# Side-chain changes in a nanobody against ribosomal protein uL23

The surface covered by this nanobody ran from the N-terminal region of its target, across a short strand and an adjoining loop, to the C-terminal tail, mixing exposed charges with hydrophobic patches. The target was large ribosomal subunit protein uL23 from Chthonomonas.

Target sequence: MRDPHEIIERPLLTEKTNAQAGLNKYHFRVRLDANKFEIAQAIQTIYAHQGVKVLSVNTMRVKGKKRRALVRGGKPGYSPTWKKAIVTTDRPLTLFEGV

Starting nanobody: QVQLQESGGGLVQAGGSLRLSCKASGIIPKFLNETWYRQAPGKERELVALIFSDGDTYTVDSVKGRFTISRDNVQNTVYLEMNNLKPEDTAVYYCNARDLKTFRDYWGQGTQVTVSS

Residues are numbered sequentially along each chain, without an antibody numbering scheme. All structures and binding effects here were computed, and none has been checked by experiment.

At the start, the binder's CDR1 and CDR2 gathered around target R10, with binder F52 lying against target R10, P11, L13 and F96. CDR3 reached target H5, I46 and the tail, while framework residues met target E15, E97 and V99. Each mutant was made from, and compared with, the best design so far, called the working design.

## 1. Y58L

Putting Y58L into the binder made its predicted affinity fall sharply. In CDR2, the tyrosine had packed against target loop residues L13 and T14. The mutant could not be placed reliably on the target, so we can only infer that the shorter, branched leucine was a poor substitute for a broad ring.

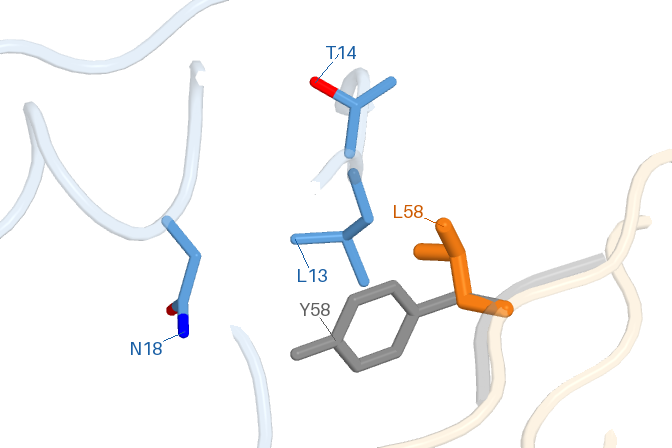
Y58L laid onto the earlier design's pose near target L13, T14 and N18, with the old side chain gray, the new one orange and target residues blue. Each close-up shows one of several predicted models, with close polar atoms joined by dashes; the text counts only contacts that most of the models share.

## 2. D54W

The D54W mutant was predicted to be much less able to bind. This CDR2 aspartate had formed a salt bridge with target R10, and no dependable pose emerged without it. Tryptophan removed the negative charge and added considerable bulk, either of which could have been responsible.

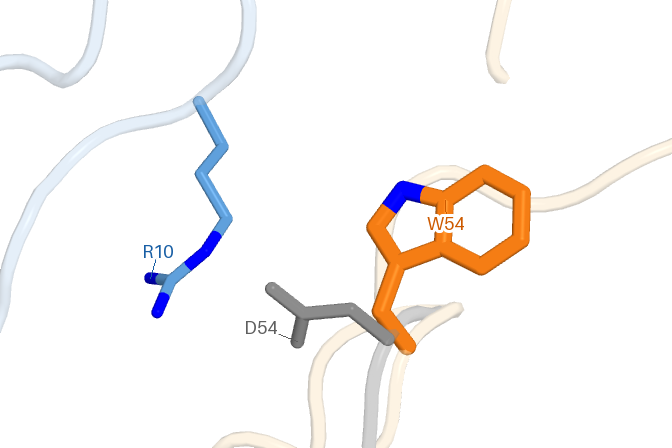
D54W overlaid on the earlier design's pose beside target R10.

## 3. F103W

When F103W was introduced, modelled binding improved greatly. The CDR3 phenylalanine had packed against target H5 and I46, both in helices. Tryptophan kept those partners and also reached target I8, R10 and P11. Its larger ring system probably covered this patch more fully, linking the helical residues to the strand already held by CDR2. This mutant became the working design.

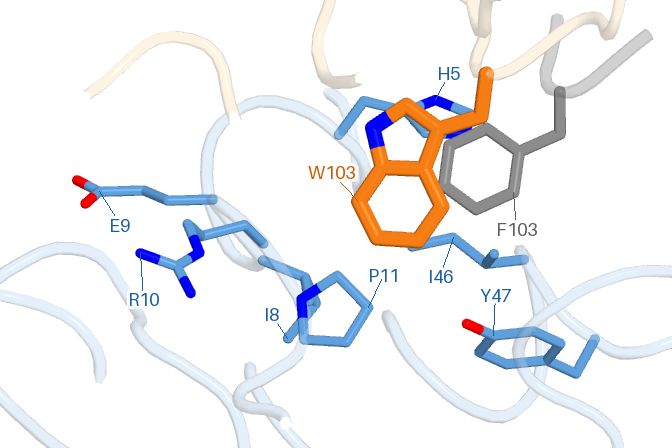
F103W among target H5, I8, E9, R10, P11, I46 and Y47.

## 4. N33F

For N33F, the predicted outcome was a large loss of affinity. The CDR1 asparagine had only grazed target F96. Phenylalanine packed against it, and binder R98 gained a hydrogen bond to its backbone. However, binder L47 lost its packing on target F96, binder Y58 on target T14, and binder W103 on target P11. The added ring seems to have won a local contact by unsettling the wider fit.

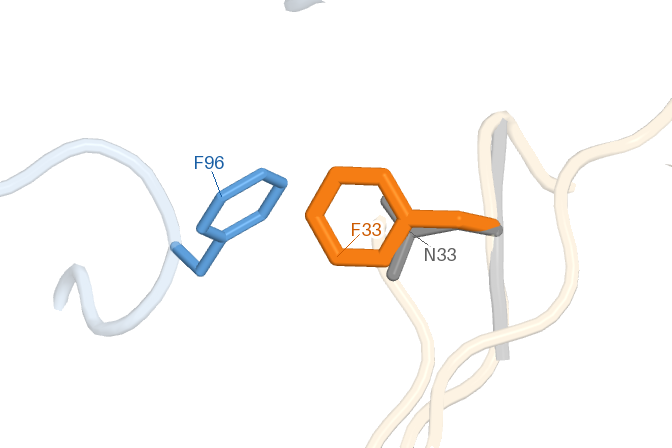
N33F beside target F96.

## 5. Y58Q

The computed effect of Y58Q on target engagement was a loss. In the working design, the tyrosine packed against target L13 and T14 and hydrogen-bonded to target N18. Glutamine still touched L13 and bonded to its backbone, but gave up T14 and N18. Binder F52 also lost target P11 and L13, and binder R98 lost its packing on target F96, suggesting that the ring had helped seat other residues.

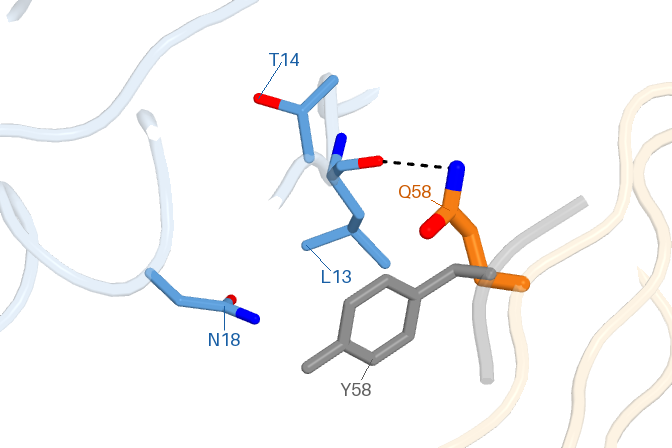
Y58Q near target L13, T14 and N18.

## 6. D105P

With D105P in the binder, predicted affinity fell. The CDR3 aspartate had barely brushed target E97, and proline made no consistent contact. Binder L47 lost its packing on target F96, and binder R98 lost its hydrogen bond to the target L95 backbone. Proline restricts backbone shape, so it may have altered how CDR3 met the tail.

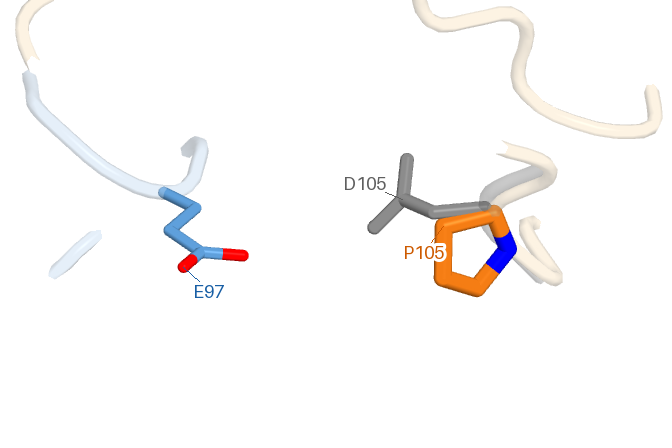
D105P near target E97.

## 7. R98F

R98F was expected to leave the binder far less able to bind. The CDR3 arginine had hydrogen-bonded to the backbone of target L95 while packing on target F96. Phenylalanine offers a packing surface but cannot donate that bond. This may explain why the mutant found no convincing pose.

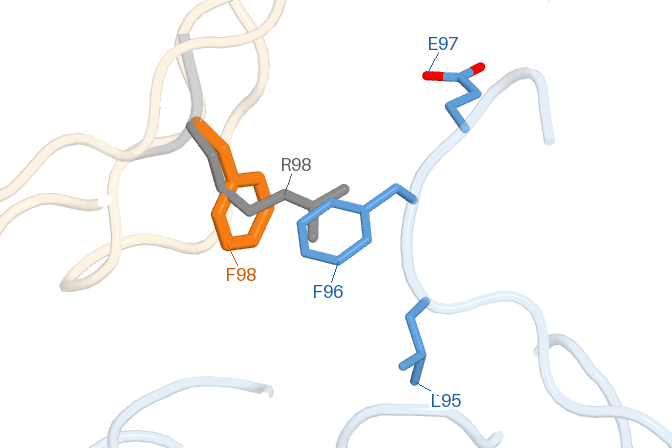
R98F overlaid on the earlier design's pose near target L95, F96 and E97.

## 8. T102Q

Introducing T102Q improved predicted binding. Both threonine and glutamine at this CDR3 position hydrogen-bonded to target H5 through their own backbone, so the contacts did not explain the gain. Replacing a beta-branched side chain might have eased the loop's conformation, but that is conjecture. The working design now carried F103W and T102Q.

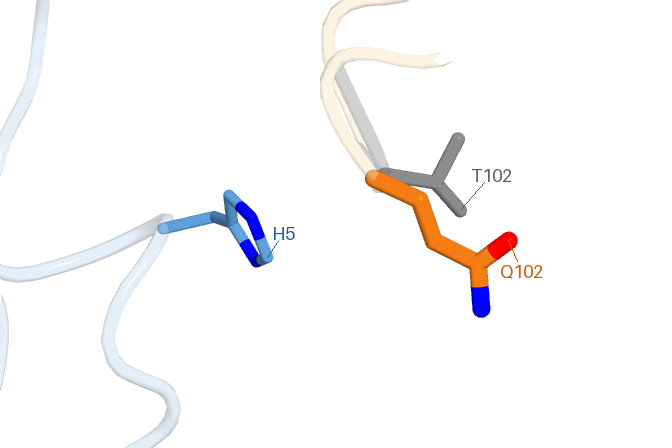
T102Q beside target H5.

## 9. Y58Q

For Y58Q, now alongside Q102, the prediction was a large drop in affinity. Glutamine again traded the tyrosine's contacts with target T14 and N18 for a hydrogen bond to the target L13 backbone. Binder L50 gained packing on L13, but binder F52 lost it. The salt bridge from binder R45 to target E97 also disappeared, as did the backbone bond from binder K101 to target H5. Once more, the disturbance spread well beyond the changed residue.

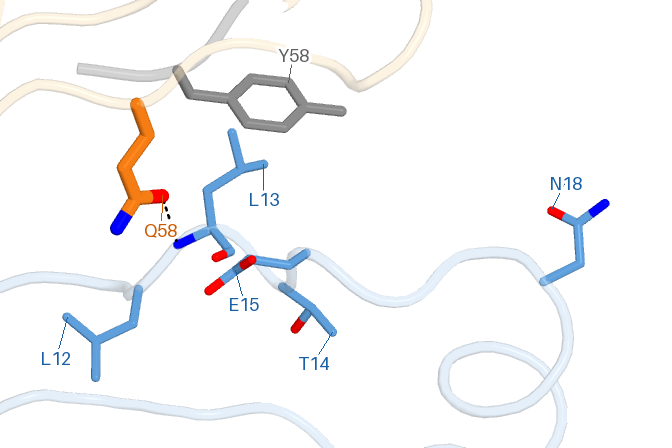
Y58Q near target L12, L13, T14, E15 and N18.

## 10. D56K

The modelled outcome of D56K was a severe loss of binding. Like binder D54, this CDR2 aspartate had formed a salt bridge with target R10. Lysine reversed the charge, probably replacing attraction with repulsion, and the mutant had no trustworthy pose.

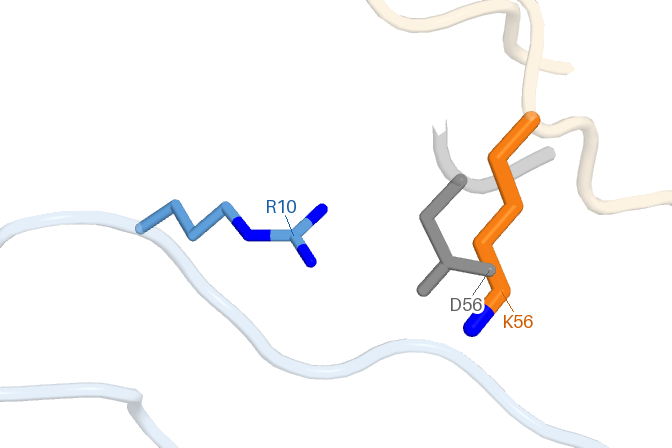
D56K near target R10.

## 11. L32P

Putting L32P into the binder lowered predicted affinity steeply. The CDR1 leucine had packed against target R10, a reminder that arginine offers a hydrocarbon stem as well as a charge. No reliable pose was found with proline, which could have both shortened that reach and distorted the loop.

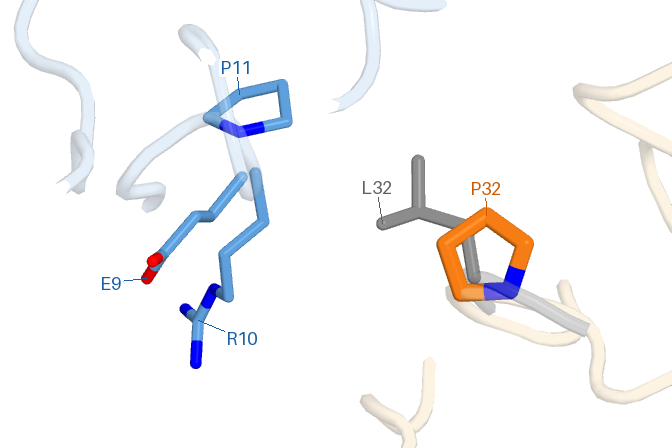
L32P overlaid on the earlier design's pose near target E9, R10 and P11.

## 12. R98F

R98F, this time alongside Q102, was again predicted to leave the binder much less able to bind. The arginine's bond to the target L95 backbone and its packing on target F96 gave way to an unresolved pose. The repeat supported the inference that an aromatic ring could not do both jobs.

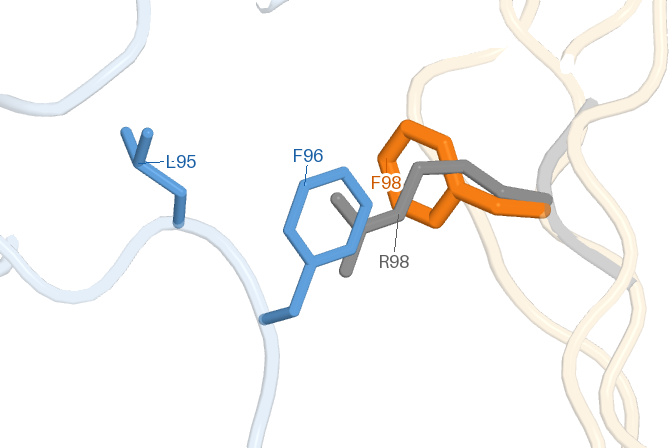
R98F overlaid on the earlier design's pose near target L95 and F96.

## 13. D56R

When D56R was introduced, computed binding was greatly weakened. The aspartate that had paired with target R10 was gone, and the binder could not be positioned with confidence. Arginine and lysine differ in shape but share a positive charge, making charge reversal the simplest explanation for both results.

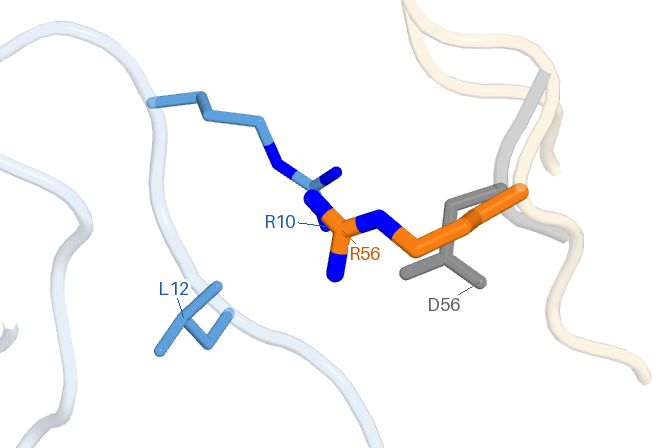
D56R overlaid on the earlier design's pose near target R10 and L12.

## 14. K101Y

For K101Y, the predicted outcome was essentially no change in affinity. The CDR3 lysine had hydrogen-bonded through its backbone to target H5, whereas tyrosine only skimmed target D3 and H5. Apparently that bond was dispensable, or the light new contacts offset its loss. The working design kept lysine.

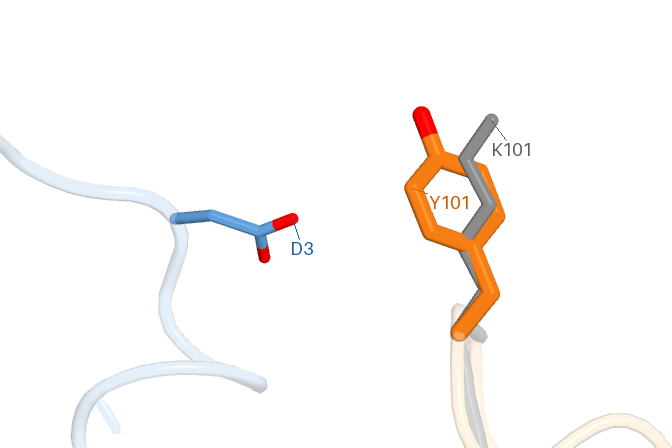
K101Y near target D3.

## 15. L32F

The predicted effect of L32F on target engagement was a heavy loss. Leucine had packed on target R10, and phenylalanine yielded no credible pose. Since compact proline and bulky phenylalanine both fared poorly, the site probably depended on leucine's particular shape rather than on hydrophobicity alone.

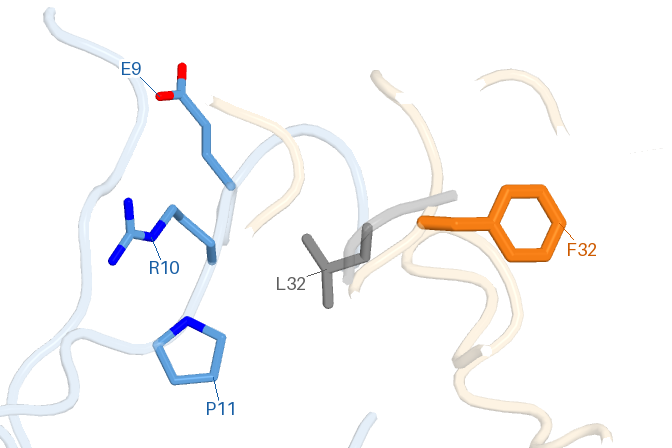
L32F overlaid on the earlier design's pose near target E9, R10 and P11.

## 16. N33S

With N33S in the binder, predicted affinity held about steady. Serine, like asparagine, made only glancing contact with target F96. Together with N33F, this suggested room for a small polar residue but not a large ring. Asparagine was retained.

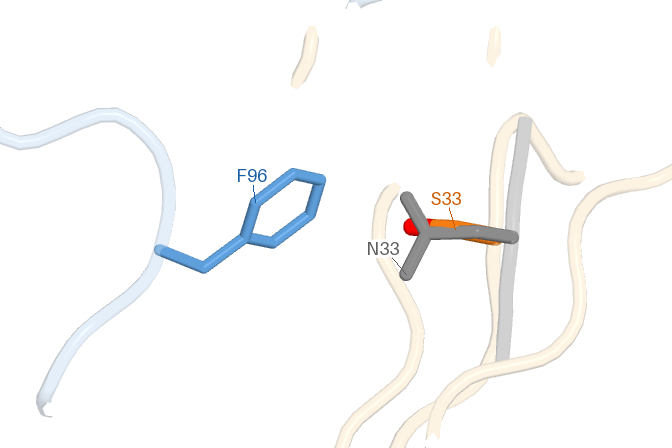
N33S beside target F96.

## 17. W103F

The W103F reversion was expected to leave the binder far less able to bind. Phenylalanine kept target H5 and I46 and picked up target Y47, but gave up I8, R10 and P11. Binder Y58 also lost target T14, binder R98 its packing on target F96, and binder K101 its bond to target H5. Reversing the change thus reinforced the case for tryptophan's wider reach.

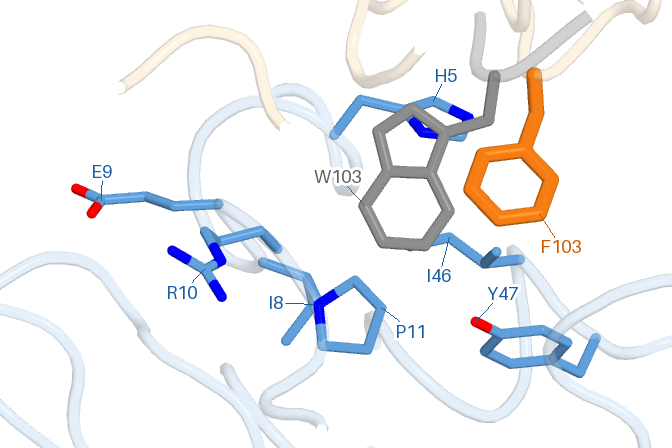
W103F among target H5, I8, E9, R10, P11, I46 and Y47.

## The final design

The best design overall carried F103W and T102Q. It was predicted to bind far better than the starting nanobody, although confidence in its modelled interface was only moderate.

Final nanobody: QVQLQESGGGLVQAGGSLRLSCKASGIIPKFLNETWYRQAPGKERELVALIFSDGDTYTVDSVKGRFTISRDNVQNTVYLEMNNLKPEDTAVYYCNARDLKQWRDYWGQGTQVTVSS

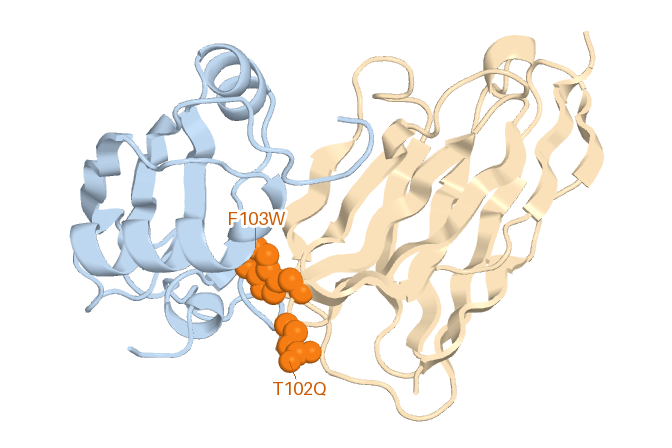
The final complex, with the target pale blue, the binder pale orange and the changed side chains Q102 and W103 as orange spheres.

## What this target wants from a binder

The predictions favored surrounding target R10 with complementary chemistry: aspartates at binder positions 54 and 56 for its charge, and leucine at 32 for packing. Beside it, the patch of target H5, I8, P11 and I46 favored a broad tryptophan at binder position 103. Glutamine was preferred to threonine at 102, for reasons the contacts left open.

Target L13, T14 and N18 were best served by binder Y58, combining a ring with a hydroxyl. The tail at target L95 and F96 favored binder R98, combining hydrogen bonding with packing. Binder F52, L47, L50 and Y37, and the salt bridges from binder R45 and K64 to target E97 and E15, also lay in the interface, but were never changed directly.

Binder positions 33 and 101 tolerated serine and tyrosine, respectively, without predicted benefit. The models argued against positive charge at binder position 56, proline at 32 or 105, bulky rings at 32, 33, 54 or 98, and smaller side chains at 58 or 103. Above all, they favored added contact that left the rest of the interface seated.